The target was a toxin from Gammaproteobacteria.

Target sequence: MSNYRLSPLAEEDLFKIISTTIESWGSAQAKVYAQTIDSALLKLAQYPDFGRERSDVYNGARSFPVEKHIVFYQVSDNGIDVARILHQRMDLSKHF

Starting nanobody (VHH), numbered sequentially along the chain: QVQLVESGGALVQPGGSLRLSCAASGFTFELLAMRWYRQAPGKEREWVAAIITIIGSITYEDSVKGRFTISRDDARNTVYLQMNSLKPEDTAVYYCAALVATRRPGTGRVKLPLHWGQGTQVTVSS

The two are predicted to dock like this:
């Protein structure tokens, strides 16, 4: 039974992504993009080793790209714990 | 404009069950998420459970996981919190909150303000 869990900050990241997508492309596209992220997180929960090791960010960190964003997560007993979902061009030092 | 009405709070014995309701109305944009919070006397308000309605994802705070179940009735714009195996430490005012996308006039920017209900009292006591 593999699943993902969003940290409070990762949840904020997701809703920021939704709001900016609504602004640019409307509610229908925001739903599609949110579902794309959800599907990727479910896949990572089943295959936690898919992401690149990122101990340079923090101990145990992994990253995986989804569209224009990067998911930062760590492996848990029952899947993954999602730490952040950041735009691919963001400065990581400001967010970790 | 956005209105949230909680109901279902009551006095129950330890081990009992309650179902809280949160009926939402008065919004013209997509409801993105519904959350339950609680505030015990003398404590800060704490998050309990959430549903991200746009994708159907449900999460629970660890202390209620397995005892509380969130569900929804889209026809009534209502979210429920089924609370089983209640304990004295569950005593609190329970609040629902909603994230509703709002487009600001003039700028076209979208904000996700959190709208709050007035709360419903749950008391678990022998």
């Amino acid at each position: 039974m593999s699943n993902y869990r969003l940290s409070p900050l990762a949840e904020e990241d997701l809703f920021k992504i939704i709001s900016t997508t609504i602004e640019s492309w409307g509610s229908a596209q925001a739903k599609v993009y949110a579902q794309t992220i959800d599907s990727a997180l479910l896949k990572l929960a089943q295959y936690p080793d898919f992401g690149r090791e990122r101990s340079d960010v923090y101990n145990g960190a992994r990253s995986f790209p989804v569209e224009k964003h990067i998911v930062f997560y760590q492996v848990s007993d029952n899947g993954i714990d999602v730490a952040r979902i950041l735009h691919q061009r963001m400065d990581l030092s400001k967010h970790f | 404009q956005v209105q949230l009405v909680e109901s279902g709070g009551a006095l129950v014995q330890p081990g009992g069950s309650l179902r809280l309701s949160c009926a939402a109305s008065g919004f013209t944009f997509e409801l993105l998420a519904m959350r339950w919070y609680r505030q015990a006397p003398g404590k800060e308000r704490e998050w309990v459970a959430a549903i991200i309605t746009i994708i159907g994802s449900i999460t629970y705070e660890d202390s209620v996981k397995g005892r509380f179940t969130i569900s929804r009735d889209d026809a009534r714009n209502t979210v429920y919190l089924q609370m089983n195996s209640l304990k004295p430490e569950d005593t609190a005012v329970y609040y629902c909150a909603a994230l509703v996308a709002t487009r600001r006039p003039g700028t076209g920017r979208v904000k996700l303000p959190l709208h709050w209900g007035q709360g419903t009292q749950v008391t678990v006591s022998s």

All structures and binding outcomes here are predictions, with no experimental measurements behind them.

## Variant 1: S57W and G108K

With S57W in CDR2 and G108K in CDR3, the binder was predicted to bind much more weakly than the starting design, which remained the incumbent. S57 had only grazed target Y4, and G108 target E23. The variant had no reliable pose, so neither larger side chain could be singled out.

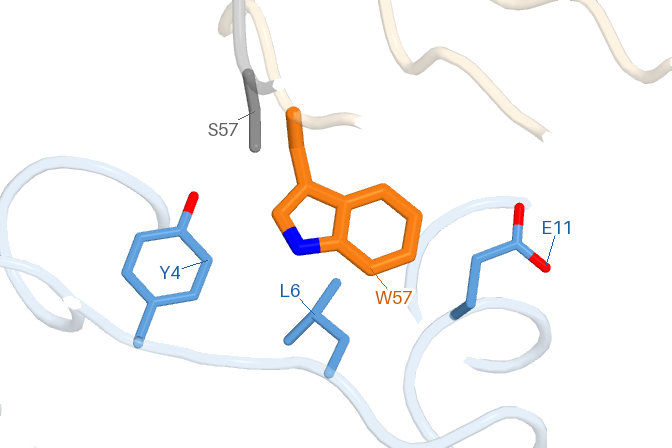
S57W near target Y4, L6 and E11, with the old side chain gray, the new one orange and target residues blue. Dashes in these pictures mark polar contacts in a single prediction; a bond that most other predictions lack is treated as absent in the text.

## Variant 2: R35H and I55L

Combining R35H in CDR1 with I55L in CDR2 gave a large predicted loss. R35 had formed a salt bridge with target E11, while I55 had rested against target A34, Q35 and D38. Either interaction may have suffered, but the variant could not be placed with confidence.

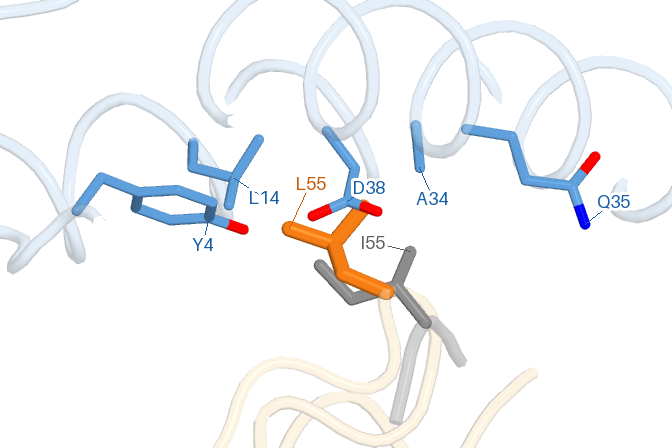
I55L with target A34, Q35 and D38.

## Variant 3: I54V and S57K

The CDR2 changes I54V and S57K were strongly favored by the calculation, and both were carried forward. V54 kept the contact with target K31 and added A34. Where serine had merely brushed target Y4, K57 lay against it and hydrogen-bonded to its backbone and to target N3. Lysine suits this double role, offering a long hydrocarbon stem and a hydrogen-bond donor at its tip, though the pairing left each change's share uncertain.

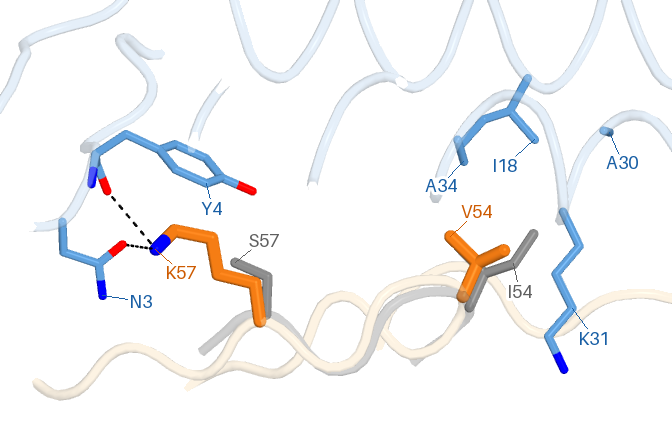
I54V and S57K with target N3, Y4, K31 and A34.

## Variant 4: R35H

R35H alone was predicted to bind far more weakly than the new incumbent. The salt bridge to target E11 disappeared, and H35 found no lasting partner. Histidine is shorter than arginine and mostly uncharged at neutral pH, so it probably lacked both the reach and the charge to pair with the glutamate.

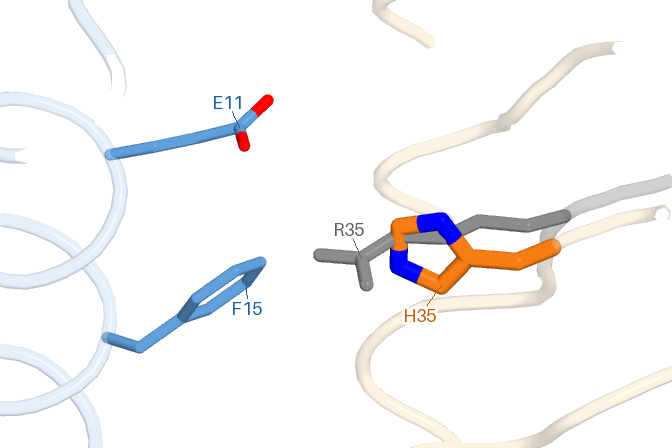
R35H with target E11 and F15.

## Variant 5: V110Y

V110Y in CDR3 brought a predicted loss. Valine had nestled against target S19, I22 and E23, with a backbone hydrogen bond to E23; tyrosine made only a backbone hydrogen bond to target K16. The pose shifted, and binder L112 left target S19. The aromatic ring may have been too large for valine's place.

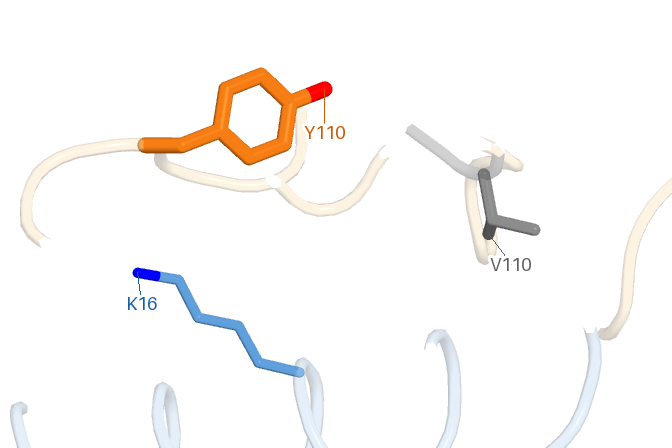
V110Y with target K16, the old binder overlaid on the new pose.

## Variant 6: I55V and L99F

The calculation strongly disfavored I55V together with the CDR3 change L99F. V55 retained target A34 and D38 but lost Q35, while F99 met target F15 as leucine had. Binder V54 gained target I18, but binder V110 lost its contact with target I22 and its backbone hydrogen bond to E23. With two loops disturbed, this variant alone could not locate the cause.

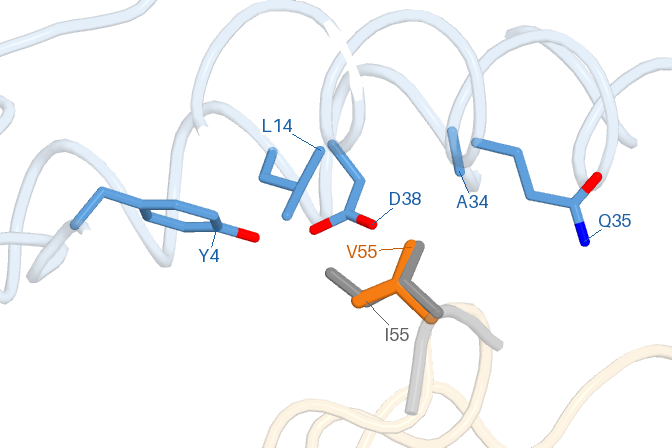
I55V with target Y4, L14, A34, Q35 and D38.

## Variant 7: I55V

On its own, I55V also produced a large predicted loss, so L99F was not needed for a setback of that kind. Valine still touched target A34, Q35 and D38, leaving the result unexplained by the contacts. Isoleucine's extra carbon may simply have filled the space more snugly.

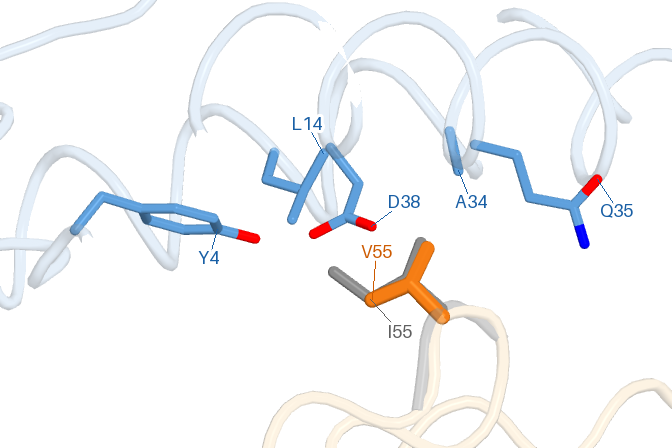
I55V beside target A34, Q35 and D38.

## Variant 8: K57T

K57T was predicted to bind much more weakly. Lysine had supplied hydrogen bonds to target N3 and the Y4 backbone, along with packing against Y4; threonine yielded no dependable pose. It can also donate a hydrogen bond, but was probably too short to reach this target strand. This single change supported an important role for K57 in the incumbent.

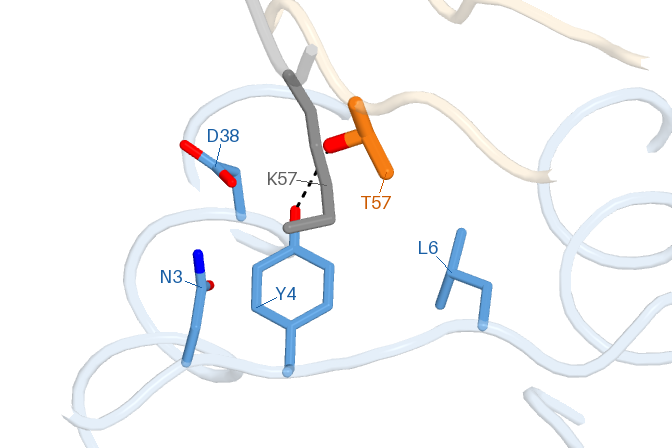
K57T with target N3, Y4, L6 and D38.

## Variant 9: L99V and R104D

The CDR3 pair L99V and R104D left predicted binding essentially unchanged and was not kept. V99 only skimmed target F15, against which leucine had packed. Neither arginine nor aspartate at binder position 104 held a steady target contact. A neutral pair can mean either two harmless changes or two effects that cancel.

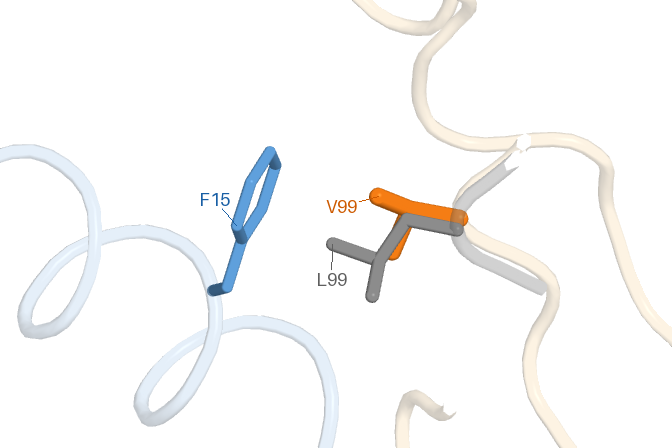
L99V with target F15.

## Variant 10: I52N and V54S

A large predicted loss followed I52N and V54S in CDR2. I52 had leaned on target F15, and V54 on target K31 and A34. No trustworthy pose emerged for the variant. Polar side chains plausibly made poor partners for a phenyl ring, a methyl group and a lysine's hydrocarbon stem, although the two changes were not separated.

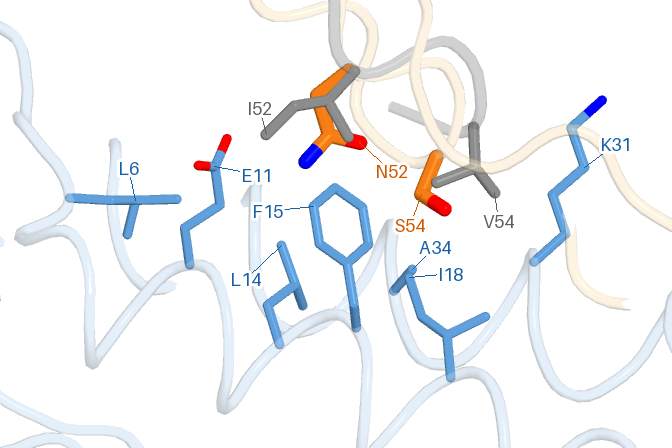
I52N and V54S with target F15, K31 and A34, the variant overlaid on the earlier design's pose.

## Variant 11: F29N

F29N in CDR1 was strongly disfavored by the calculation. F29 had scarcely reached target S27, and asparagine made no persistent contact, so the interface offered little explanation. Phenylalanine might instead have helped support the shape of its own loop.

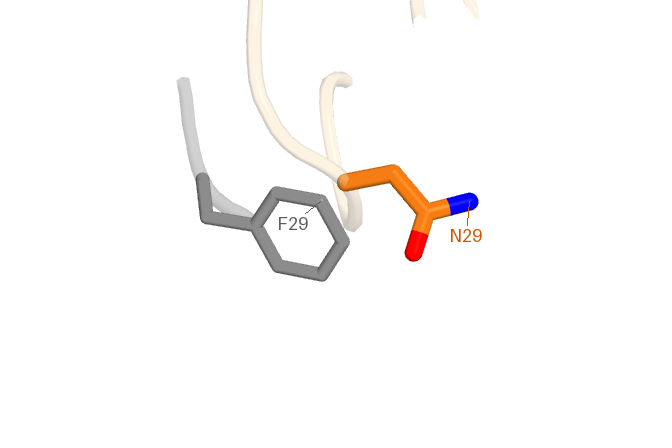
F29N, with the old binder overlaid on the new pose and no target residue near enough to draw.

## Variant 12: L32W

With L32W in CDR1, the binder was predicted to bind far more weakly. Leucine had covered target F15 and I18; tryptophan spread over target I18, I22, S27, A30 and K31 in a shifted pose. Binder R35, W47 and A50 gained contacts with target F15, P8 and E11, respectively. However, binder I52 lost F15, and binder V110 lost target S19 and its backbone hydrogen bond to E23. The bulky ring apparently gained neighbors at the expense of the overall fit.

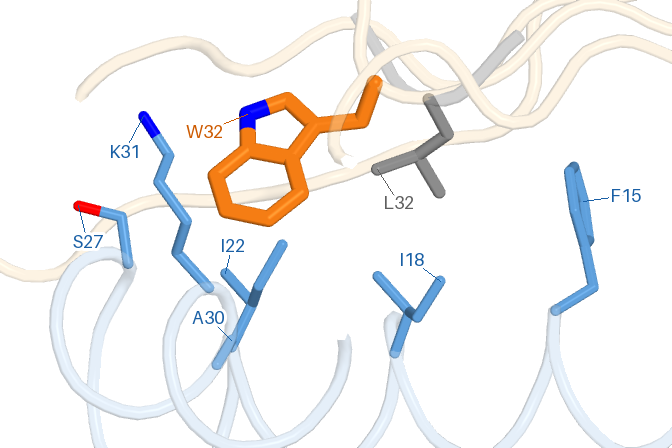
L32W with target F15, I18, I22, S27, A30 and K31.

## Variant 13: I55H and V110Q

I55H with V110Q gave a large predicted loss. I55 had sat against target A34, Q35 and D38, and V110 against target S19, I22 and E23. Both changes put polar groups where branched hydrocarbons had met helical surfaces. That may have spoiled the packing, but the variant's pose was too uncertain to tell.

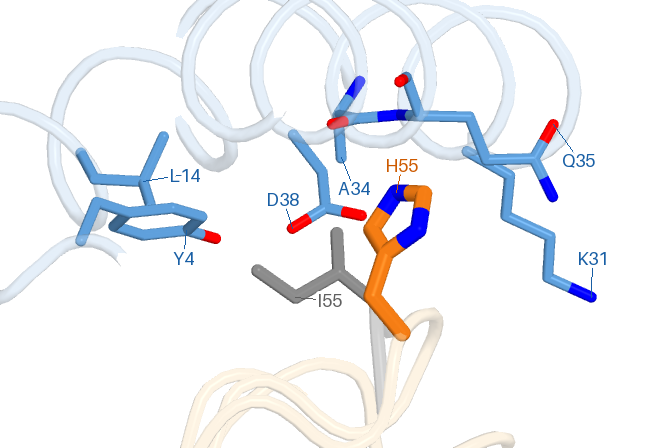
I55H with target K31, A34, Q35 and D38.

## Variant 14: L99V

L99V alone was predicted to bind more tightly and joined I54V and S57K in the incumbent. The smaller side chain still packed against target F15, while other CDR3 contacts rearranged. Binder A101 and P105 gained target S19, and binder R104 formed a backbone hydrogen bond to target E23. Binder V110 gave up its own bond to E23 and its packing on S19 and I22.

The benefit may therefore have come from letting the loop settle differently. Comparison with variant 9 suggested that R104D had offset it.

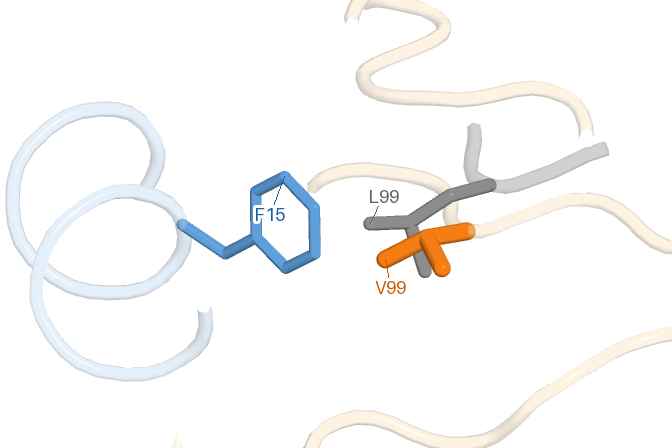
L99V beside target F15.

## Variant 15: I52V and R109K

Against this incumbent, I52V in CDR2 with R109K in CDR3 was strongly disfavored by the calculation. V52 still met target F15. R109 had been near the like-charged target R84, whereas K109 lightly touched target E23.

The pose moved: binder R103 hydrogen-bonded to the backbone of target I22, and binder V110 regained target S19 and I22. Meanwhile binder I55, V99 and A101 lost target Q35, F15 and S19, respectively. These losses may have outweighed any relief of charge repulsion, but could not be assigned to either change.

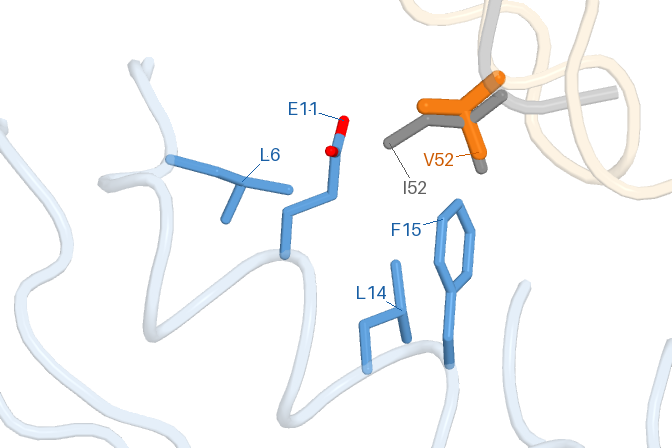
I52V with target L6, E11, L14 and F15.

## Variant 16: P105H

P105H in CDR3 made no appreciable difference to predicted binding and was not adopted. Proline had rested on target K16 and S19; histidine had no stable partner. Binder A101 lost target S19, and binder K111 and L112 lost their contacts with target E12. New packing of binder V110 and L112 against K16 perhaps compensated.

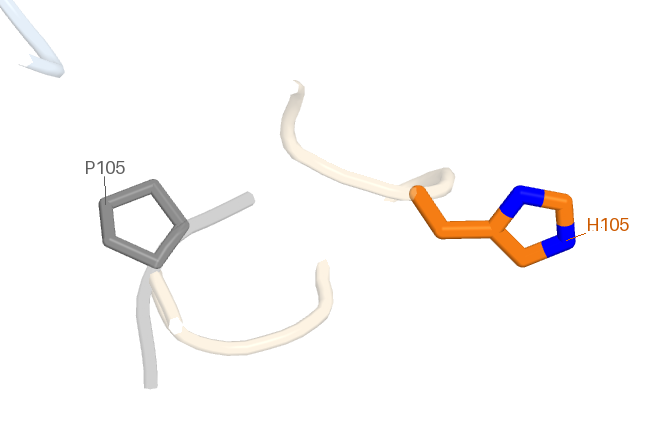
P105H, with the old binder overlaid on the new pose and no target residue close enough to show.

## Variant 17: A101V

The CDR3 variant A101V was predicted to bind more weakly. Alanine had fitted against target S19, whereas valine only brushed S19 and I22. Backbone hydrogen bonds from binder R104 to target E23 and from binder L112 to target E12 also vanished. The branched side chain may have nudged the loop away from the helix.

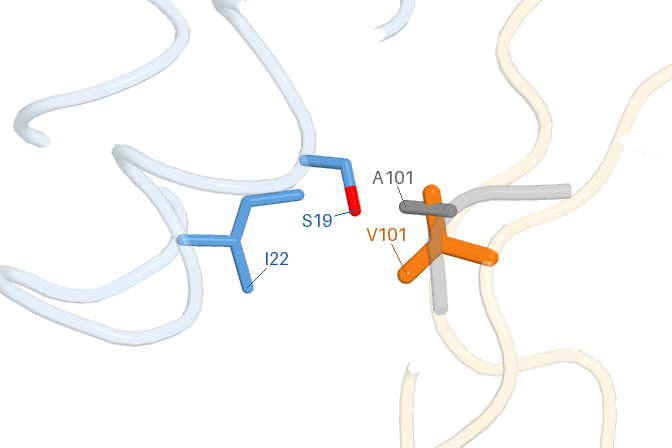
A101V with target S19 and I22.

## Variant 18: F29L

F29L came out about level in the calculation, so the incumbent stayed. F29 had no steady target contact there, while leucine reached target I22. Binder E30 gained a salt bridge with target K31, and binder I52 gained target E11. In exchange, binder A101 and P105 left target S19, and binder R104 lost its bond to target E23. Taken with F29N, this suggested that position 29 needed hydrophobic character more than an aromatic ring.

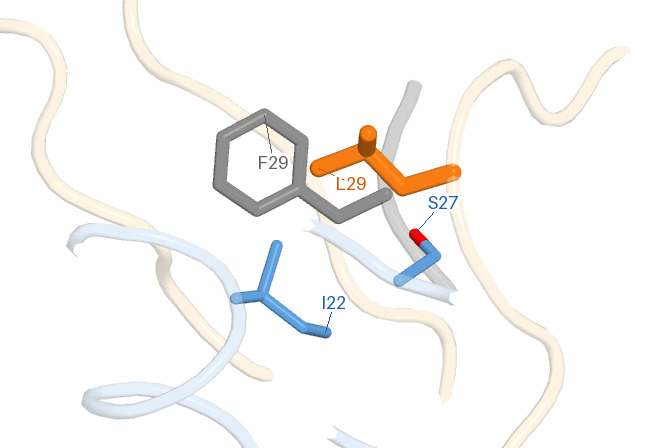
F29L with target I22 and S27.

## Variant 19: R35G

R35G in CDR1 caused a large predicted loss. Glycine removed the side chain that had paired with target E11, and no convincing pose remained. Added backbone flexibility may have contributed, but the missing salt bridge was the explanation shared with R35H.

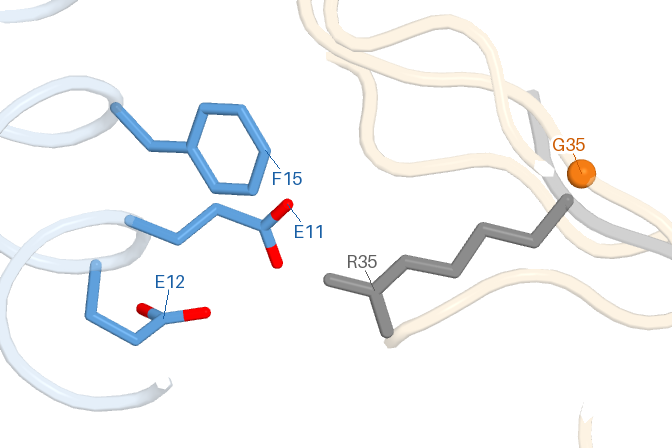
R35G with target E11, E12 and F15, the variant overlaid on the earlier design's pose.

## The resulting design

The best design was variant 14, carrying I54V, S57K and L99V. It was predicted to bind much more tightly than the starting nanobody.

Final sequence: QVQLVESGGALVQPGGSLRLSCAASGFTFELLAMRWYRQAPGKEREWVAAIITVIGKITYEDSVKGRFTISRDDARNTVYLQMNSLKPEDTAVYYCAAVVATRRPGTGRVKLPLHWGQGTQVTVSS

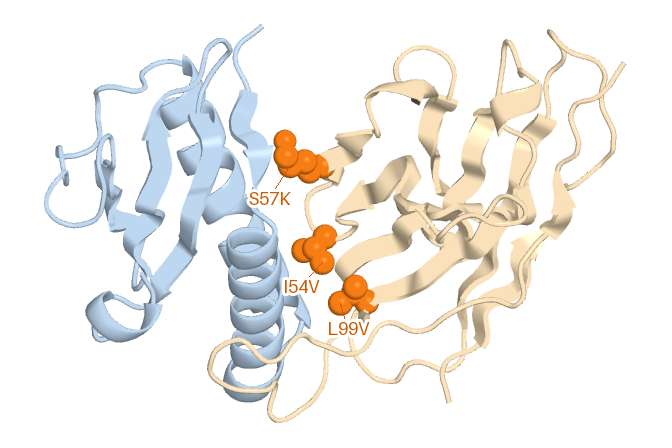
The whole final complex, with the target pale blue, the binder pale orange and side chains that differ from the start as orange spheres.

The predictions favored a binder that covered target F15 and I18 with modestly sized hydrophobic side chains: L32, A33, I52, V54, V99 and L112. Beside this patch, they favored two long, positively charged binder residues, R35 for the salt bridge to target E11 and K57 for hydrogen bonds to target N3 and Y4. Isoleucine was preferred at binder position 55, against target A34, Q35 and D38. In CDR3, compact V99 and A101 suited a loop running along the target helix, with backbone hydrogen bonds to target E12, K16 and E23.

The calculation argued against shortening binder R35, I55 or K57, adding bulk as in L32W, A101V or V110Y, and making position 29 polar. Polar replacements at binder positions 52, 54, 55 and 110 were also disfavored, though tested only in pairs.